# A nanobody against a Streptomyces DUF3558 protein

A tryptophan, the second of an adjacent pair, lies on a strand beside a short, alanine-rich helix in our target, a DUF3558 domain-containing protein from Streptomyces. The binder is a nanobody whose three loops, CDR1 to CDR3, are modelled around this site.

Target sequence: MVMSACSNGNGEGEKKYTVPSALCEIKADPKLIDPFLPGGDSLAVKSSNPNGGTKRCDVTVDGKIAVREILVWWGDRETVATVAAAYAKTDDGKVTDDERYLYSGVGAVGKTSEACKSTEHPDQDLYGVVQVFAAGRSDPEAMKELIAAYIQGLEASAECG

Starting nanobody: QVQLQESGGGLVQAGGSLRLSCAASRSIDSFVAMNWYRQPPGMQRELVATITSRGNTYYADSVKGRFTISRDRARNTVYLQMNSLKPEDTGVYYCNAAYYNRIRLRIHEYWGQGTQVTVSS

This is the structural model for those sequences.
């Protein structure tokens, strides 16, 4: 019987790393991020706070950025469309009927519920952002599922009070 | 069809100033936001500044207090005033605008071709 690694030129899809179950400390089903991750030997997650209202978590595979997730506080009168304009990767993106989500094949923005508040961020709403950098990984339906799950996890987290 | 044209880039010594302009082919009031991005050599494009349709502004921490985004609705132009420039500010600066089609529930992004800013030490 031929072993699973017999296809030399098509080994691009093999993932020799564990797909994360949390990004920015927000739990998400690994099956939801998996479509956006390339094959490779190693995966690392690096977090940073590029400004006082932003947390950023970069997923790298073999040292190359594949997926970025962002928690960002924006003014309470902004919308997912406005926030998406700042982060790119949402061209030709669809806004859901409830206006809580905006997604493309390679990016998304979600808005947490009004119950998600922070005394450190008065008059602001918390948004989740996903950006895909790995080539050939455009999938709008998977992205819609991913951003919805990420926002649910964010709403359940300590970031929301 | 939307066209964005950047201008005002160039070579400047550290500590100097430049003003970038982005002229739009349609009313800038039609966009939910306009942005400046920059791409340093060999690096990913990064957000520098945003001005929203409501006039709110947002800045990357690395440029706060040094850069100012503004607009002139009559000229359909967005500006980036860049003061106290550092070599780390070197890169191609891109104008970006987002249009939200509320009937189709779709967002569309438009990009300029970029203008080079080089800050010498």
């Amino acid at each position: 019987m031929v072993m699973s690694a017999c296809s030399n030129g098509n080994g691009e899809g093999e993932k020799k790393y564990t797909v994360p179950s949390a990004l920015c400390e927000i739990k998400a089903d690994p099956k939801l991020i998996d479509p956006f991750l390339p094959g490779g030997d190693s995966l690392a997650v690096k977090s940073s706070n590029p400004n006082g209202g932003t947390k950023r978590c970069d997923v790298t595979v073999d040292g190359k950025i594949a997926v970025r997730e962002i928690l960002v506080w924006w003014g309470d009168r902004e919308t997912v469309a406005t926030v998406a304009a700042a982060y790119a990767k949402t061209d030709d993106g669809k806004v859901t009927d409830d206006e809580r989500y905006l997604y493309s094949g390679v990016g998304a923005v979600g808005k947490t519920s009004e119950a998600c508040k922070s005394t450190e961020h008065p008059d602001q709403d918390l948004y989740g952002v996903v950006q895909v950098f790995a080539a050939g990984r455009s999938d709008p339906e998977a992205m819609k599922e991913l951003i919805a799950a990420y926002i649910q996890g964010l709403e359940a987290s300590a970031e929301c009070g | 069809q939307v066209q964005l044209q950047e201008s005002g880039g160039g070579l400047v010594q550290a500590g100097g100033s430049l003003r970038l302009s982005c002229a739009a082919s349609r009313s800038i009031d039609s966009f939910v936001a306009m942005n400046w991005y920059r791409q340093p050599p060999g690096m990913q494009r990064e957000l520098v500044a945003t001005i929203t349709s409501r006039g709110n502004t947002y800045y990357a921490d690395s440029v706060k207090g040094r850069f100012t985004i503004s607009r002139d609705r009559a000229r359909n132009t967005v500006y980036l005033q860049m003061n106290s420039l550092k070599p780390e500010d070197t890169g191609v600066y891109y104008c970006n605008a987002a249009y939200y089609n509320r009937i189709r529930l779709r967002i569309h992004e438009y990009w300029g071709q970029g203008t080079q800013v080089t800050v010498s030490s």

Numbering runs sequentially along each chain, not by an antibody scheme. Every structure and every verdict on binding comes from a computer prediction, with nothing measured. Each round edits the baseline, the best design so far.

## CDR2 and the tryptophan strand

Q: Round 1 makes N56Q and Y58G. The binder's N56 and Y58 both hydrogen-bond to the target's E78, and Y58 rests against target W74. Is the pair predicted to be harmful or helpful?

A: Neither, apparently, so the baseline stays. Q56 keeps the bond to E78, while G58 has no lasting contact. The tyrosine seems dispensable in this setting.

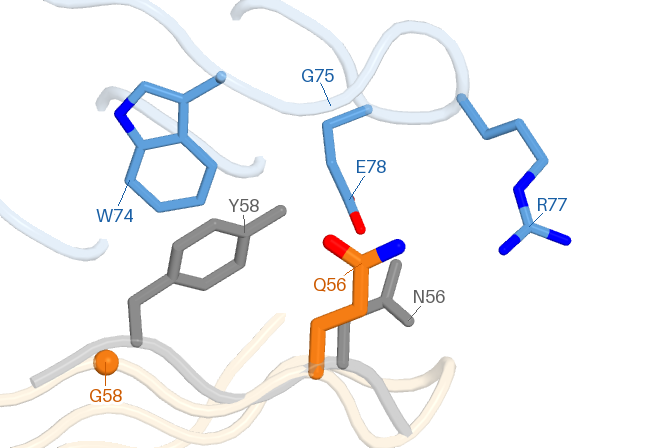
N56Q and Y58G near target W74, R77 and E78, with old side chains in gray, new ones in orange and target residues in blue. Only one of the repeated predictions is pictured each time, with dashes for its possible hydrogen bonds; the text counts only contacts that most of the models share.

Q: Round 2 tries N56L and Y59R. N56 bonds to target E78, and Y59 only grazes target N51. Would this be a gain or a loss for predicted binding?

A: Neither one, and the baseline stands. L56 leans on E78 without a hydrogen bond, and R59 finds no steady partner. Position 56 probably need not be polar.

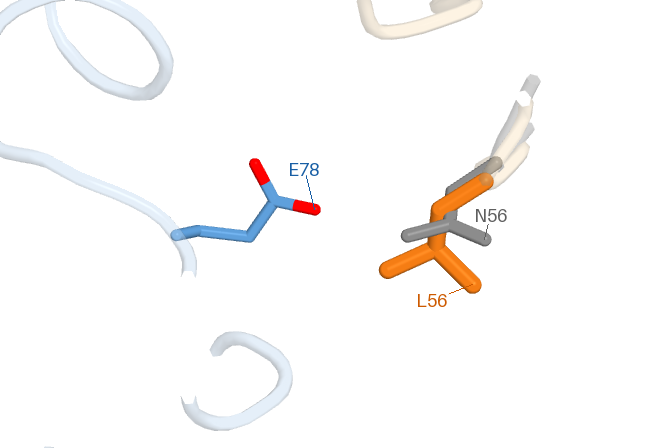
N56L beside target E78.

Q: Round 3 brings T50R and L105D. T50 brushes target W74 and A86, while L105, in CDR3, lies against target V95 and pairs with its backbone. Might the variant be expected to bind more poorly?

A: Yes, far poorer binding is expected, and both edits are dropped. The model cannot place the binder reliably, leaving no contacts to inspect. Arginine may crowd the interface, or aspartate may sit badly near target D97.

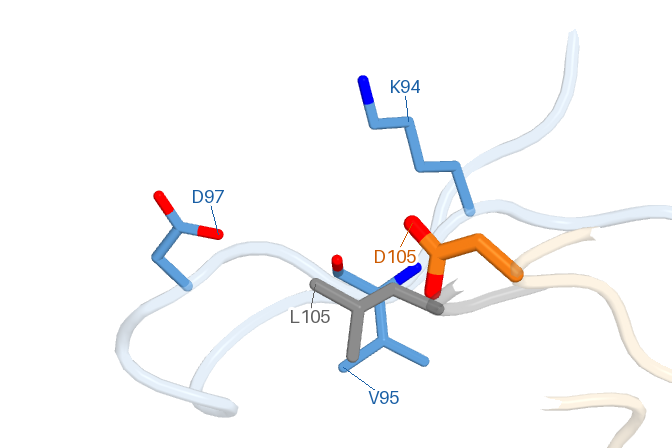
L105D near target K94, V95 and D97.

Q: Round 4 combines N56V and Y58R. Both old residues bond to target E78, and Y58 also touches W74. If built, would this variant be predicted to beat the baseline?

A: Most likely, yes, and both edits enter the baseline. V56 hardly reaches E78, but R58 lies against W74 and hydrogen-bonds to the backbone of target W73. Elsewhere, binder Q44 meets target I65, T52 meets W74, and D61 pairs backbones with P50. Arginine can lie along an aromatic ring while donating hydrogen bonds, which may explain the gain, though neither edit is tested alone.

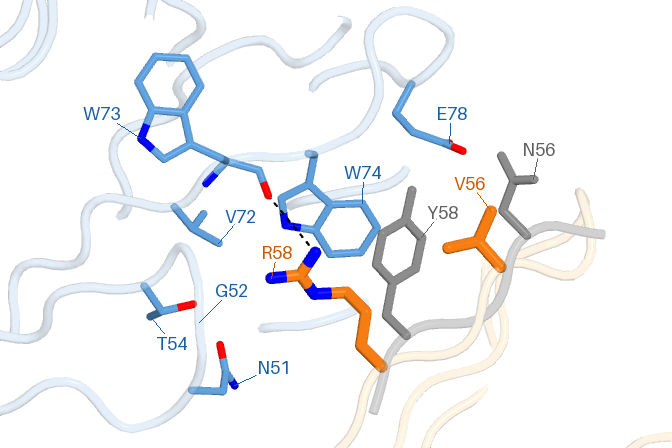
Y58R and N56V with target V72, W73, W74 and E78.

## The helix and the following loop

Q: Round 5 makes N35L and Y100F. N35 hydrogen-bonds to the backbone of target A85, and Y100 rests on target A81 and V95. Would the variant outcompete the baseline in the model?

A: No, plausibly it would lose, so it is set aside. F100 keeps the ring's contacts, but L35 merely touches A85. Binder Y37 loses its bond to target A86, and the new Q44 contact and D61 backbone pairing vanish. Leucine cannot satisfy exposed backbone, a likely cost, though the missing tyrosine hydroxyl may matter too.

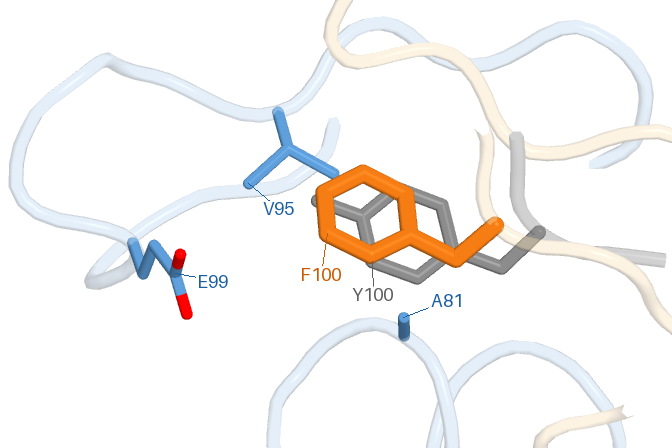
Y100F near target A81, V95 and E99.

Q: Round 6 offers L105P and H108L. L105 meets target V95 through both side chain and backbone, while H108 skims target D91 and D92. What predicted outcome would you anticipate?

A: A decline, leaving the baseline unchanged. P105 keeps the backbone bond but not the side-chain contact, and L108 stays marginal. Binder I107 slips from target T90 and G93, suggesting that CDR3 sits less well, perhaps because proline constrains it.

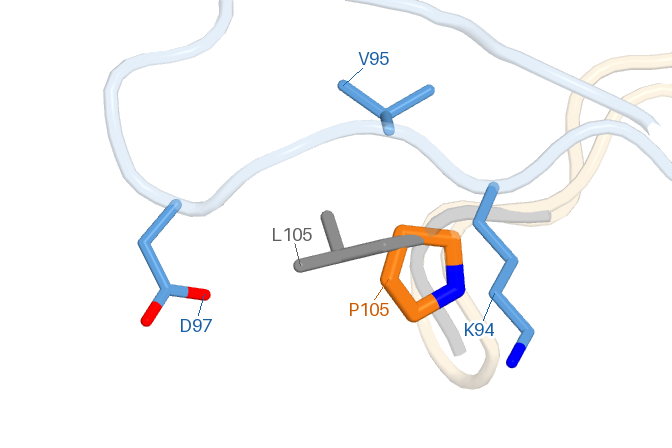
L105P beside target K94, V95 and D97.

Q: Round 7 pairs N35W with E109I. N35 bonds to the backbone of target A85, while E109 touches A88 and bonds to the backbone of K89, T90 and D91 and the side chain of T90. Does the model find this harmful or helpful?

A: Harmful, apparently, and neither edit is kept. W35 touches A85 without bonding, and binder Y37 again loses its bond to A86. I109 holds only D91, by touch and a backbone bond. Glutamate probably suits this loop because its carboxylate accepts hydrogen bonds that isoleucine cannot.

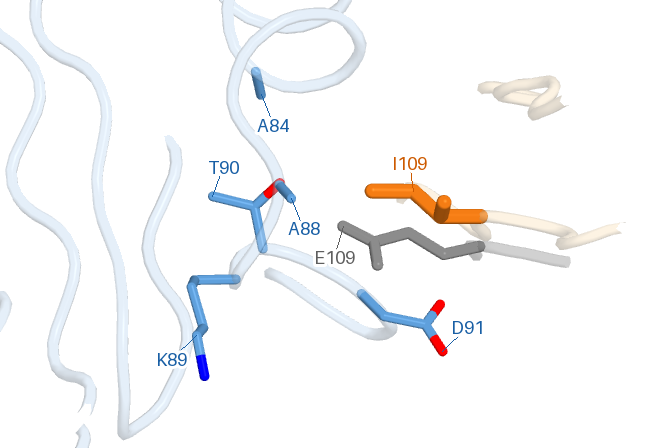
E109I against target A88, K89, T90 and D91.

Q: Round 8 makes R54A and Y100N. R54 lies along target R77 and bonds to its backbone despite their like charges, and Y100 spans target A81 and V95. Is a gain or a loss in binding predicted?

A: A large loss, so the baseline holds. No dependable arrangement of the complex emerges. Both replacements are much smaller and may strip away useful surface.

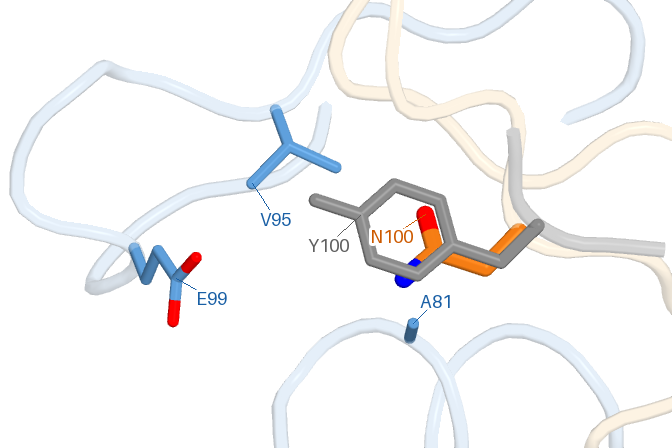
Y100N near target A81, V95 and E99, with the variant laid onto the earlier design's pose.

Q: Round 9 combines Y100N with R106G. Y100 covers target A81 and V95, while R106 forms a salt bridge with target D92 and bonds to its backbone. Might we expect poorer binding?

A: Yes, much poorer binding is expected, and the variant is discarded. Again the model settles on no trustworthy complex. The shared Y100N is a suspect, but glycine also removes the charge facing D92.

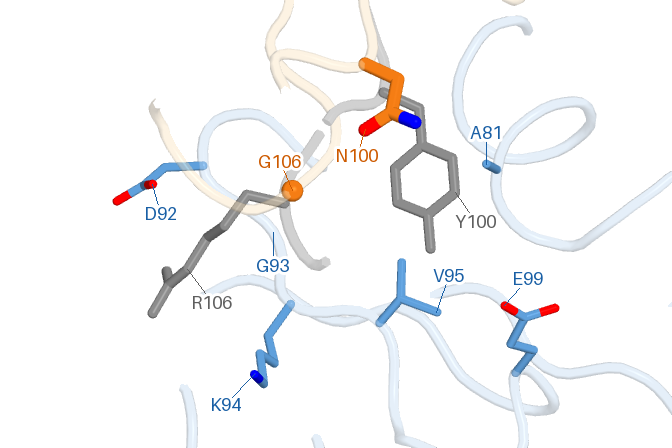
R106G and Y100N near target A81, D92, K94 and V95, with the variant laid onto the earlier design's pose.

Q: Round 10 tries V32A and L105G. V32 now touches target T82, and L105 lies against target V95 while pairing with its backbone. Assuming it were built, would the variant be expected to beat the baseline?

A: Most likely, yes, and both edits are carried forward. A32 only brushes the helix, and G105 keeps the backbone bond to V95. Binder A33 gains contact with target A85, N35 with A86, and I107 trades A81 for A84. Smaller side chains may let the binder settle closer on the helix, though the credit cannot be divided.

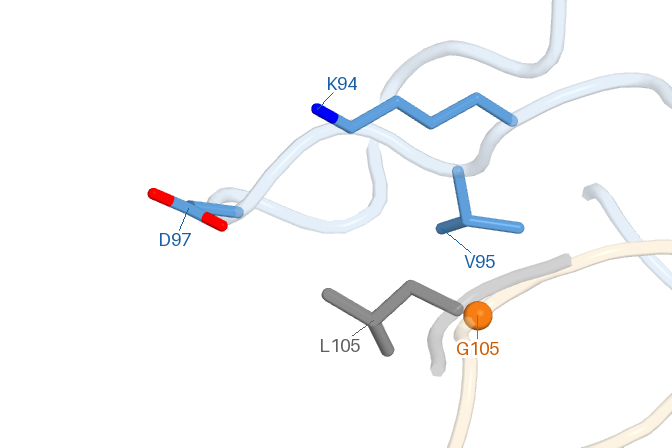
L105G beside target K94, V95 and D97.

## The charged flanks and the helix edge

Q: Round 11 makes R54F and V56G. R54 lies along target R77 and now forms a salt bridge with E78, which V56 only grazes. Would the variant be predicted to outcompete the baseline?

A: No, plausibly it would lose, and the baseline stays. F54 rests on R77, E78 and T82, G56 makes only glancing contact, and binder T52 gains a hydrogen bond to E78. The lost salt bridge may outweigh these additions and the relief of like charges.

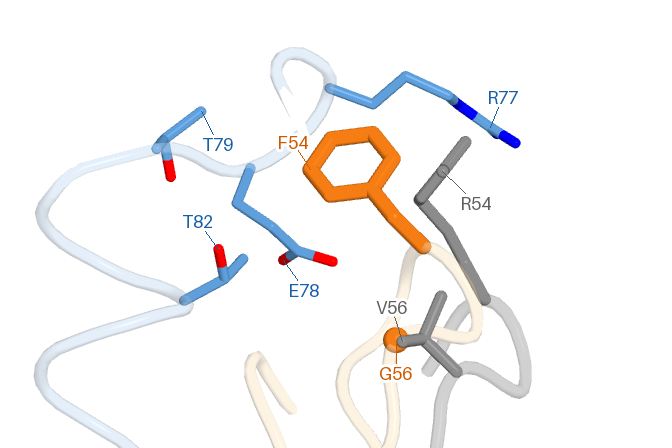
R54F and V56G near target R77, E78 and T82.

Q: Round 12 joins R54F to R104D. R54 touches target R77 and pairs with E78, whereas R104 has no stable target contact. What would you anticipate for computed binding?

A: A steep decline, so neither is adopted. F54 sits as before, D104 stays out of contact, and binder T52 and E109 lose touch with target T82 and A88, respectively. Contacts do not readily explain the size of the drop, though added negative charge may be unwelcome near the target's acidic residues.

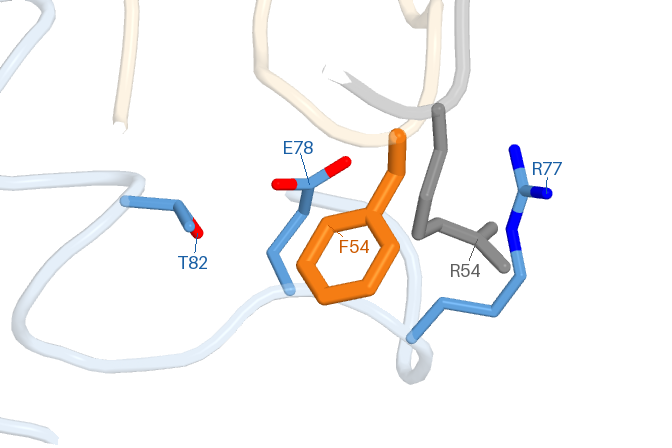
R54F with target R77, E78 and T82.

Q: Round 13 brings G105D and R106H. G105 pairs with the backbone of target V95, while R106 bonds to D92, bridges to its charge and touches K94. Is the predicted effect harmful or helpful?

A: Harmful, apparently, and the edits are dropped. D105 preserves the backbone bond, but H106 retains only K94. Shorter and mostly uncharged, histidine probably cannot replace arginine at D92, and the aspartate may add to the cost.

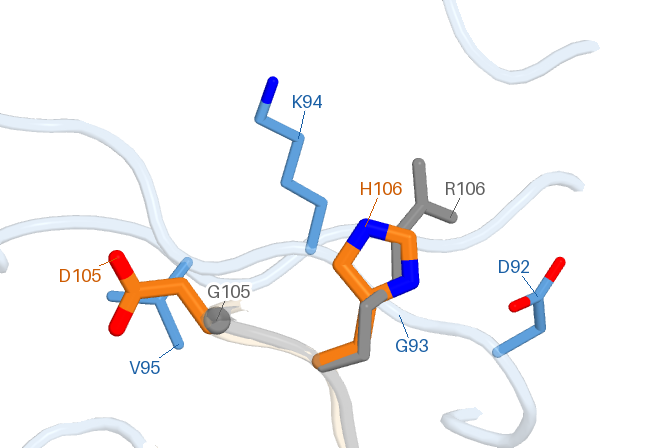
R106H and G105D near target D92, K94 and V95.

Q: Round 14 tries R54F with Y100L. R54 engages target R77 and E78, and Y100 lies across target A81 and V95. Would modelled binding see a gain or a loss?

A: A large loss, and the baseline remains. F54 again lacks the salt bridge, while L100 touches A81 but misses V95. The drop exceeds that of round 11, hinting that a ring's reach matters at position 100.

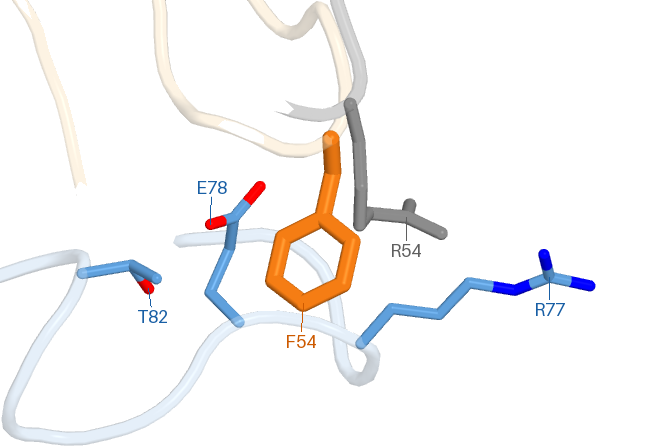
R54F beside target R77, E78 and T82.

Q: Round 15 makes V56Q and Y100W. V56 skims target E78, and Y100 contacts target A81 and V95. Might this variant be expected to bind more poorly?

A: Yes, far poorer binding is expected, so it is not kept. Q56 hydrogen-bonds to E78, and W100 adds target T79 and E99 to the tyrosine's partners. Yet binder A33, N35 and Y37 lose contacts with target A85, A86 and A88, respectively. Glutamine at 56 was tolerated in round 1, so the likelier cause is the larger ring shifting the binder on the helix.

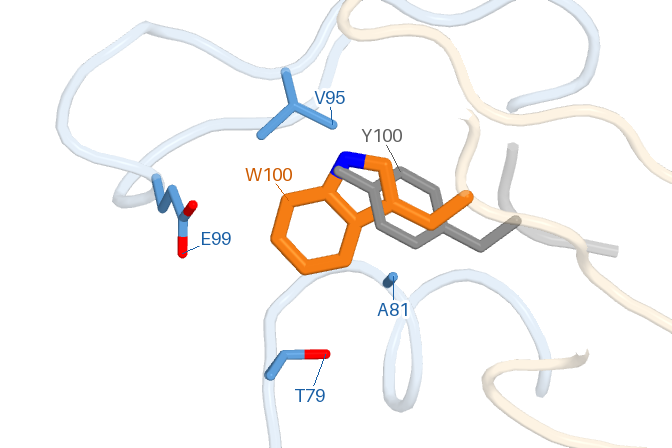
Y100W among target T79, A81, V95 and E99.

Q: Round 16 pairs V56G with R104D. V56 lightly touches target E78, and R104 has no steady target partner. If built, would the variant be predicted to beat the baseline?

A: Probably not; it would fall short, and the baseline stays. Neither new residue holds the target, and the contacts leave the decline unexplained. Loop flexibility or overall charge may be involved.

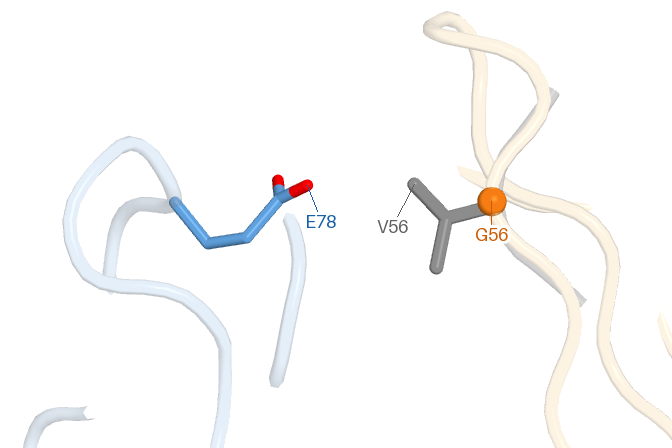
V56G near target E78.

## The whole interface

The best design comes from round 10 and carries V32A, N56V, Y58R and L105G. Its interface is modelled with confidence, and it is predicted to bind far better than the starting nanobody.

Final nanobody: QVQLQESGGGLVQAGGSLRLSCAASRSIDSFAAMNWYRQPPGMQRELVATITSRGVTRYADSVKGRFTISRDRARNTVYLQMNSLKPEDTGVYYCNAAYYNRIRGRIHEYWGQGTQVTVSS

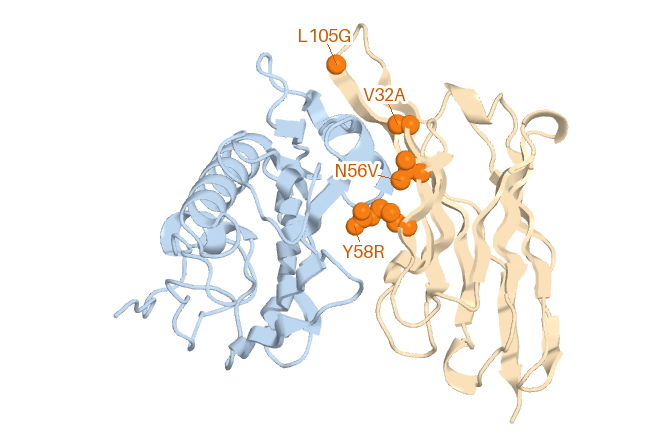
The final complex, with the target in pale blue, the binder in pale orange and side chains that differ from the start as orange spheres.

Because edits always come in pairs, preferences at single positions are inferences. At the target's helix and the adjoining A88, the predictions favor a close fit: a small residue at binder position 32, with N35 and Y37 hydrogen-bonding to exposed backbone. They favor tyrosine at 100, spanning target A81 and V95, since every variant replacing it fares worse.

Along the target's stretch from K89 to V95, they favor backbone pairing through G105 and I107, with I107's hydrophobic side chain reaching A84 and L102. E109 supplies an acceptor for the loop, and R106 a long positive side chain for D92. In CDR2, they favor arginine at 58 for target W73 and W74, and at 54 for target E78, while position 56 seems more tolerant.

The predictions argue against bulky nonpolar replacements for N35, a smaller or larger side chain at 100, giving up the salt bridges, and aspartate at 104 or 105. Extra contacts at one spot appear to be worth little if they unseat the binder from the helix.